# Replacements in a minibinder against an MmcQ/YjbR family protein

The target is an MmcQ/YjbR family DNA-binding protein from Alphaproteobacteria.

Target sequence: MTWDEVVALALALPGATRGTSYGRDAVLVRGKMFVVTGKEPDHIVLRAGLDEVEMLIATDPGCFYQTPHYVGWPAVLARLAAADPERIAVLLERAWAGHASAAQRKARGL

Starting binder sequence: SGSGGTTPRDRRLIRRLKRILERMKRLIRRLSRKIKAGASQAVKNRIRRRIRRLKRRAKRIWNKIKGAPEAQKSVQDGMEFMDNFF

Predicted starting complex, target first:
Amino acid sequence: MTWDEVVALALALPGATRGTSYGRDAVLVRGKMFVVTGKEPDHIVLRAGLDEVEMLIATDPGCFYQTPHYVGWPAVLARLAAADPERIAVLLERAWAGHASAAQRKARGL
Amino acid sequence: SGSGGTTPRDRRLIRRLKRILERMKRLIRRLSRKIKAGASQAVKNRIRRRIRRLKRRAKRIWNKIKGAPEAQKSVQDGMEFMDNFF
Repeated sequence: MTWDEVVALALALPGATRGTSYGRDAVLVRGKMFVVTGKEPDHIVLRAGLDEVEMLIATDPGCFYQTPHYVGWPAVLARLAAADPERIAVLLERAWAGHASAAQRKARGL
Repeated sequence: SGSGGTTPRDRRLIRRLKRILERMKRLIRRLSRKIKAGASQAVKNRIRRRIRRLKRRAKRIWNKIKGAPEAQKSVQDGMEFMDNFF
């Protein structure tokens, strides 16, 4: 996968807008990022619950990881070169739903 | 001179900001445990309000070091994720 493909999937979600987060390219909903470019090329940071982060790293450590700066924050890093686009689409929707309004979730059928 | 460096005031502000971010991590973990345990909305909302108060304090300190980009770099990742969660 590429970042442009991630952005296309993310922008399909209700109320999602492209912007920046502390100087990095991001997609936001209601002014909150749910995905952002990582420091490495072709890496991303996704909003994810603490238990989900643990599960993703345990089940797919080739794709998902955390650096020390992220430990304790509900966010997971992903290597797009090892990523399954269908799985990333599901995770993008979950990350978006964490910041979306009730009306936006209903519009997506959630 | 120290015009491009981090001042003693900036170092104190960075230490305070790091402590606030660490406390926010603990509250986020507590909130996660309460959600998993099926806690009432009132319990969860009390924790969310504490996180929001810490977020406002962290943002005020961040703005005080705005003219010190090296100081801001040391805490930037924590500020980024704080803004995205609460």

All structures and binding effects here are computed predictions, not measurements.

## Round 1: K25→F/Q76→I

The predicted outcome of K25→F/Q76→I is a loss of binding relative to the starting design, our first parent. In that parent, K25 hydrogen-bonds to the backbone of target V71, and Q76 to the backbone of target Y22. Neither hydrophobic replacement can make such a side-chain bond. That may explain the loss, but the variant cannot be placed reliably on the target, and the two effects cannot be separated.

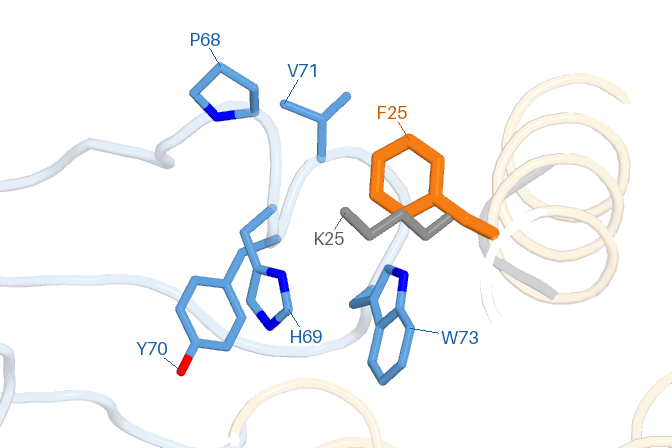
K25→F near target H69, V71 and W73, with the old binder overlaid on the new pose, the old side chain gray, the new one orange and target residues blue. Each close-up shows one of several predicted models, with close polar atoms joined by dashes; the text follows the consensus of the predictions, so the two can differ.

## Round 2: K25→L/F81→E

Under K25→L/F81→E, the interface is expected to weaken. The parent's F81, on helix 3, rests against target Y70, W73 and A75. Burying a charged glutamate among these groups is probably costly, and leucine gives up the hydrogen bond of K25. With no dependable pose for the variant, either could be responsible.

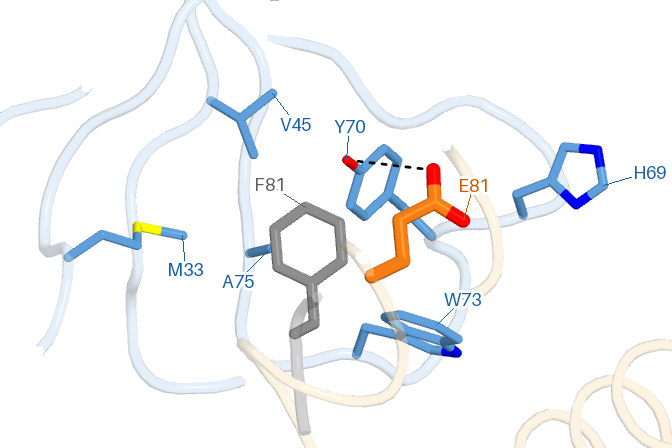
F81→E among target M33, V45, Y70, W73 and A75.

## Round 3: Q76→E

The Q76→E variant is predicted to associate about as readily as the parent, which is kept. Glutamate still lies against target Y22 but loses the hydrogen bond to its backbone, while binder F86 gains a contact with target W73. The bond appears dispensable, unless the new contact compensates.

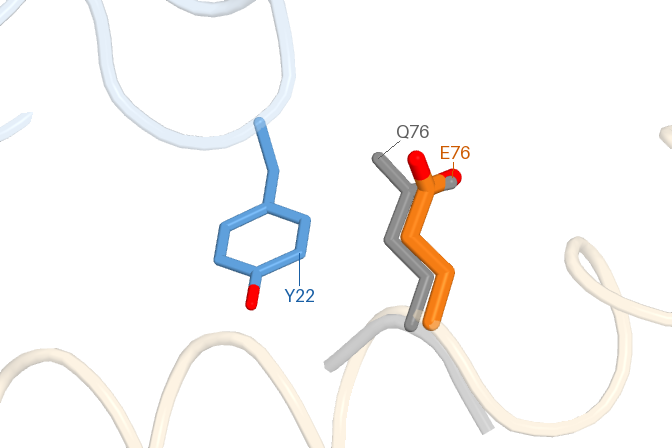
Q76→E beside target Y22.

## Round 4: M82→W/F85→W

It would seem that M82→W/F85→W lowers predicted affinity. In the parent, M82 on helix 3 touches target W73, and F85 in the tail touches target R47. Two bulky indole rings may be more than this region accommodates, though the new pose is too uncertain to show it.

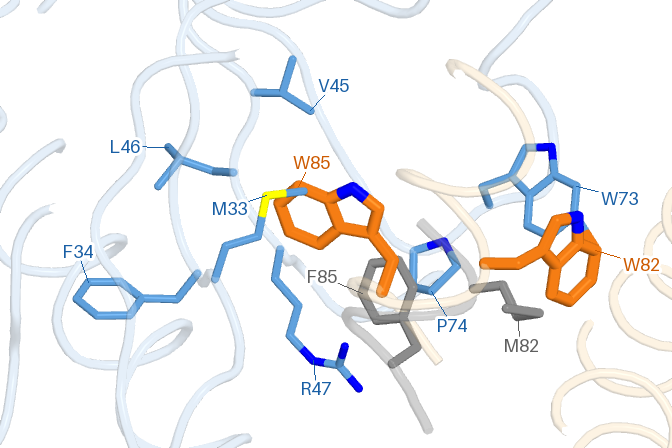
M82→W/F85→W near target M33, V45, R47, W73 and P74.

## Round 5: I65→V/F81→I

The computed outcome of I65→V/F81→I is a large improvement, and this variant becomes the parent. Binder position 65, on helix 2, makes no steady contact before or after. Isoleucine at 81 keeps target Y70 and W73 as neighbours and exchanges A75 for H69. The gain comes even though binder K25 loses its bond to target V71. A smaller, branched hydrophobe plausibly fits better between the target's rings, but a contribution from V65 cannot be excluded.

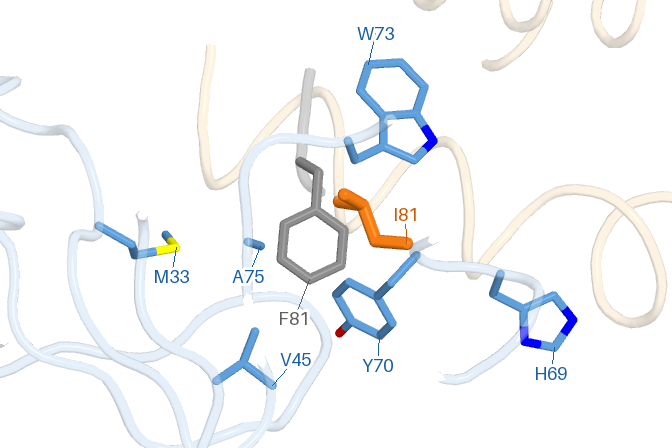
F81→I among target H69, Y70, W73 and A75.

## Round 6: L21→F/E80→M

Under L21→F/E80→M, the modelled interface becomes much weaker. The parent's L21, on helix 1, contacts target W73, while its E80 lies against target Y22 and forms a salt bridge with target R24. Methionine cannot keep that charge pair, which is one possible cause. No trustworthy pose emerges to show what either new residue does.

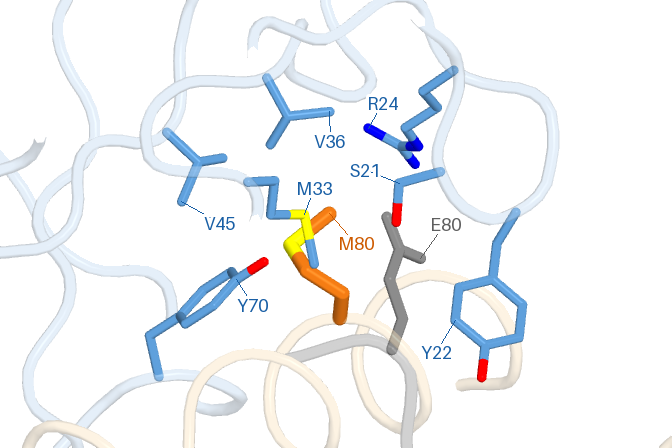
E80→M near target S21, Y22, R24 and M33.

## Round 7: Q76→W

The Q76→W variant is expected to bind about as readily as the parent and is not carried forward. Both side chains lean on target Y22. Since glutamate also makes little difference here, the position appears tolerant of both size and charge.

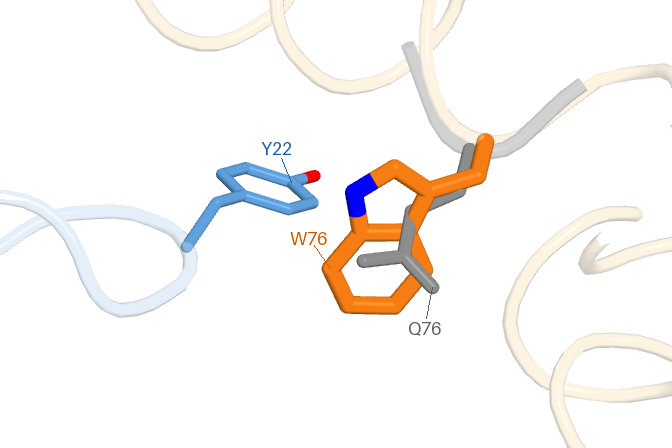
Q76→W beside target Y22.

## Round 8: I81→W

I81→W appears to leave computed affinity far lower. Tryptophan retains target Y70 and W73, gives up H69, and reaches V45, R47 and A75. Binder K25 regains its bond to target V71, but binder F85 loses its contacts with target V45 and A75. The large ring may be displacing the binder's own tail. A side chain that touches more of the target does not necessarily fit better.

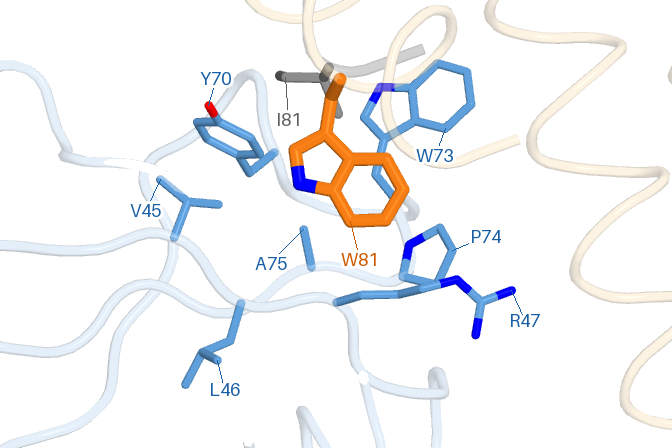
I81→W among target V45, R47, Y70, W73 and A75.

## Round 9: G78→P/F86→D

The predicted result of G78→P/F86→D is a large loss. In the parent, G78 grazes target W73 and the terminal F86 rests on target P74. Proline lacks the backbone hydrogen that a helix needs, so it could distort helix 3, while aspartate removes a hydrophobic ring. The variant has no reliable pose, and this pair alone cannot distinguish the explanations.

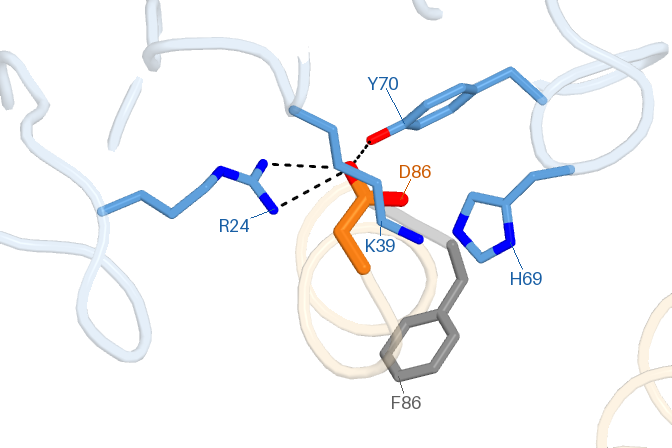
F86→D with target R24, K39, H69 and Y70, the old binder overlaid on the new pose.

## Round 10: M79→F/D83→F

Under M79→F/D83→F, the interface is predicted to weaken. Binder position 79 only brushes target Y22 with either side chain. At 83, a hydrogen bond to that tyrosine gives way to a glancing contact, and binder E80 also loses its salt bridge with target R24. The pair seems to sacrifice polar interactions for very little packing.

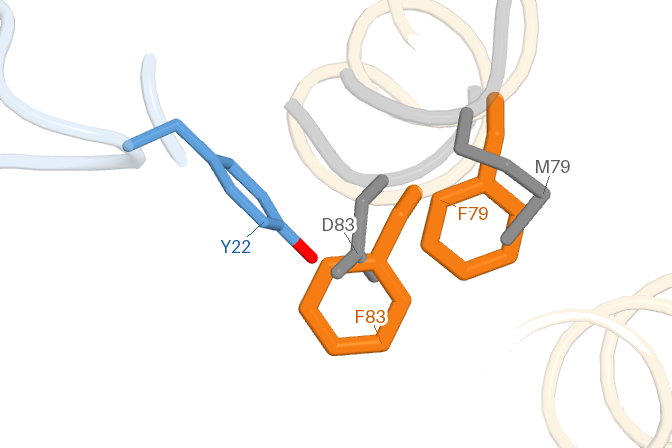
M79→F/D83→F around target Y22.

## Round 11: L21→F/F86→D

The L21→F/F86→D variant is modelled as associating more readily and becomes the parent. Binder F21 sits against target W73, as leucine does. D86 trades the contact with target P74 for faint ones with target K32 and R47, and binder D77 loses a hydrogen bond to target H69. Aromatic packing, or an acid near two basic residues, could supply the gain. Each replacement has already appeared in a losing pair, which points suspicion at their earlier partners, E80→M and G78→P.

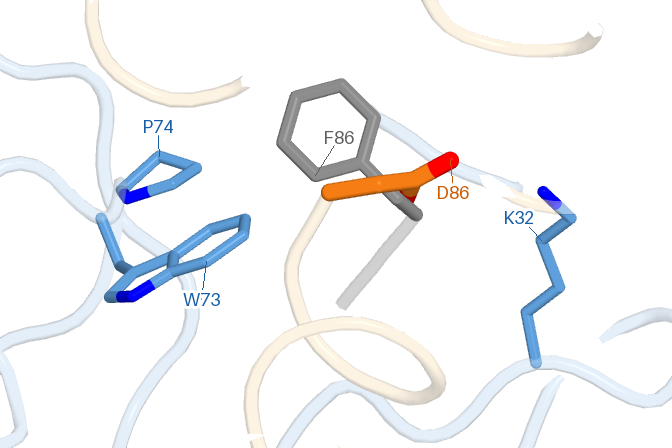
F86→D near target K32, W73 and P74.

## Round 12: M82→A

It would seem that M82→A leaves predicted affinity far higher, so it joins the parent. Alanine still contacts target W73, and binder D77 recovers its hydrogen bond to target H69. Because the replacement comes alone, it earns the credit. A methyl group may let helix 3 settle more comfortably against the tryptophan, and alanine's preference for helices may also help.

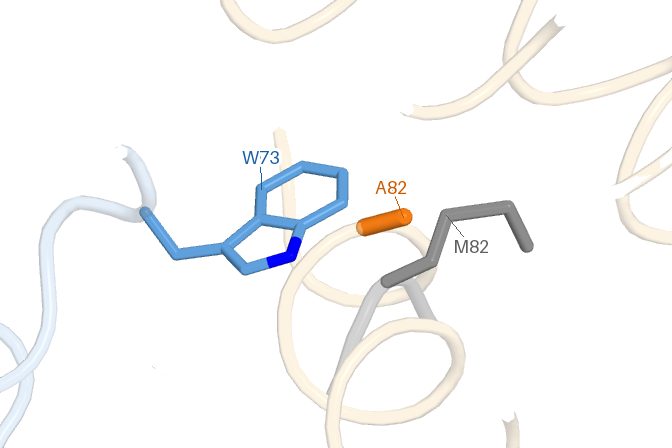
M82→A beside target W73.

## Round 13: G78→P/D86→R

The computed outcome of G78→P/D86→R is a large loss. The parent's D86 now hydrogen-bonds to target H99, and its G78 still skims target W73. Arginine reverses the charge of the terminal side chain, and proline again threatens the helix. The variant's placement is too doubtful to reveal which matters.

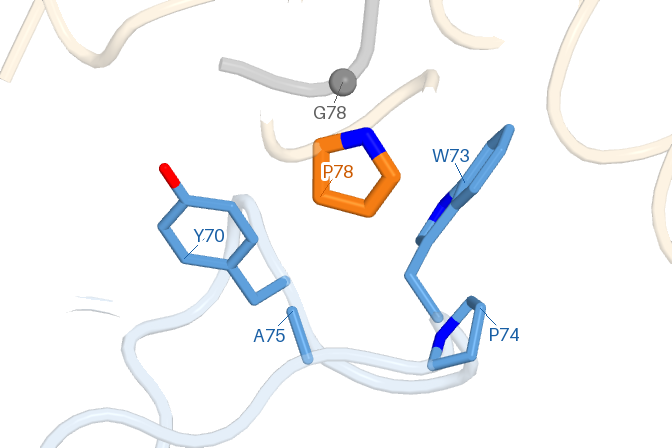
G78→P near target Y70, W73, P74 and A75.

## Round 14: G78→P

Under G78→P alone, the interface is expected to become much weaker. Glycine's contact with target W73 is only light, and again no dependable pose is found, so a distorted helix 3 is a reasonable guess. Proline is sufficient for a large loss, which means its two paired rounds say little about binder position 86.

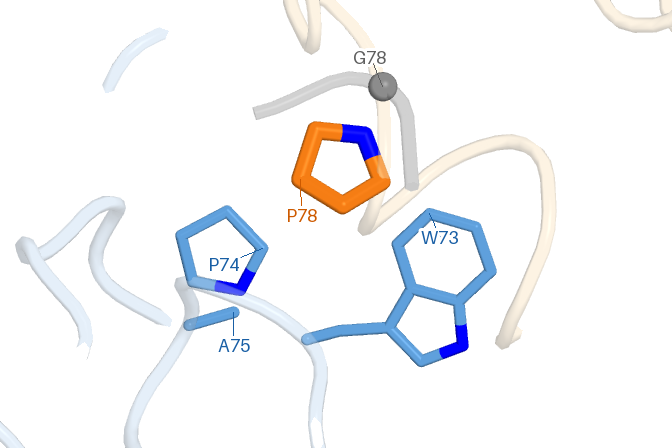
G78→P near target W73, P74 and A75, the old binder overlaid on the new pose.

## Round 15: F21→L/G78→Y

The F21→L/G78→Y variant is predicted to associate far less readily than the parent. Leucine maintains contact with target W73, and tyrosine presses against target H69 and W73. Meanwhile binder D77 loses its bond to target H69 and its contact with target Y70. Tyrosine may crowd a spot that glycine leaves open, although the reversion at 21 could share the blame.

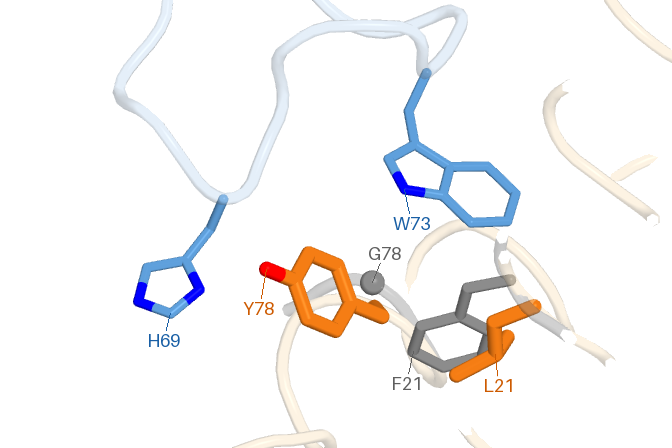
F21→L/G78→Y beside target H69 and W73.

## Round 16: A82→M/F85→W

A82→M/F85→W appears to lower modelled affinity. Binder position 82 stays on target W73, while 85 exchanges light contacts with target K32 and R47 for a light one with P74. A new backbone hydrogen bond from binder N84 to target H99 does not rescue the pair. Undoing the favourable alanine is a likely cause, and the tryptophan's own effect is unresolved.

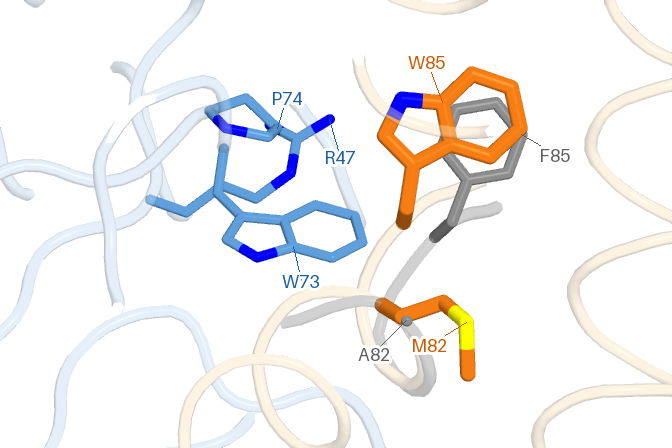
A82→M/F85→W near target R47, W73 and P74.

## Round 17: D77→E

The predicted outcome of D77→E is essentially no change, and the parent stays. Glutamate preserves the salt bridge with target K39 and the packing against target H69 and Y70. Its hydrogen bond to H69 is lost, but the backbone of binder K73 forms one instead. Either acid seems to serve.

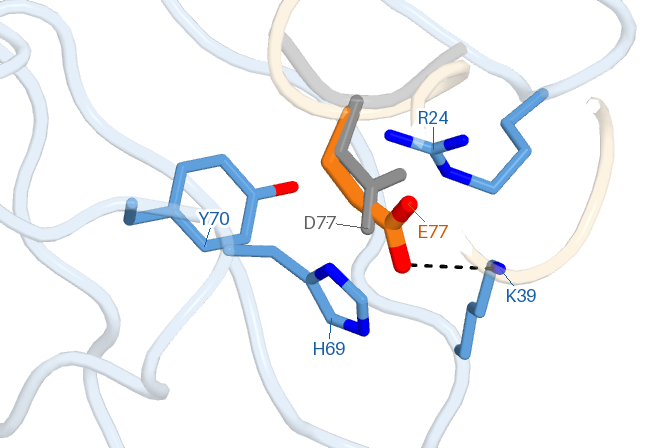
D77→E among target R24, K39, H69 and Y70.

## The resulting design: L21→F/I65→V/F81→I/M82→A/F86→D

The best design is the parent from round 12, predicted to bind far better than the start and modelled with a confident interface.

Final binder sequence: SGSGGTTPRDRRLIRRLKRIFERMKRLIRRLSRKIKAGASQAVKNRIRRRIRRLKRRAKRIWNKVKGAPEAQKSVQDGMEIADNFD

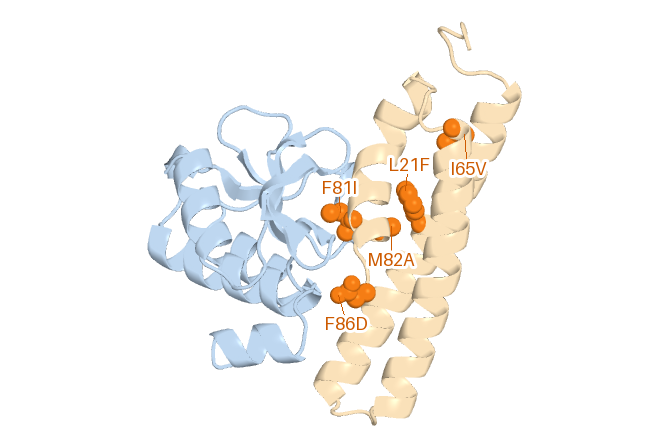
The whole final complex, with the target pale blue, the binder pale orange and the side chains that differ from the start as orange spheres.

## What the predictions favour

The predictions favour a close hydrophobic fit around target W73. Binder F21, M24, K25 and I28 meet it from helix 1, and I81 and A82 from helix 3. On helix 3, modest size is preferred: isoleucine beats tryptophan at 81, alanine beats methionine at 82, and the best design keeps glycine at 78.

Polar contacts surround this core. The models favour keeping an acid at binder 77 for target K39, and probably E80 for target R24 and D83 for target Y22, though those two are changed only in pairs. Binder K25 bonds to the backbone of target V71, and binder K36, never varied, pairs with target D51. Binder F21 and D86 are supported as a combination, while position 76 accepts glutamine, glutamate or tryptophan.

The clearest things to avoid are proline at binder 78 and tryptophan at 81. Paired replacements also argue, less firmly, against a charge at 81, bulky rings at 78 or 82, tryptophan at 85, and hydrophobic substitutes for the polar side chains at 25, 80 and 83.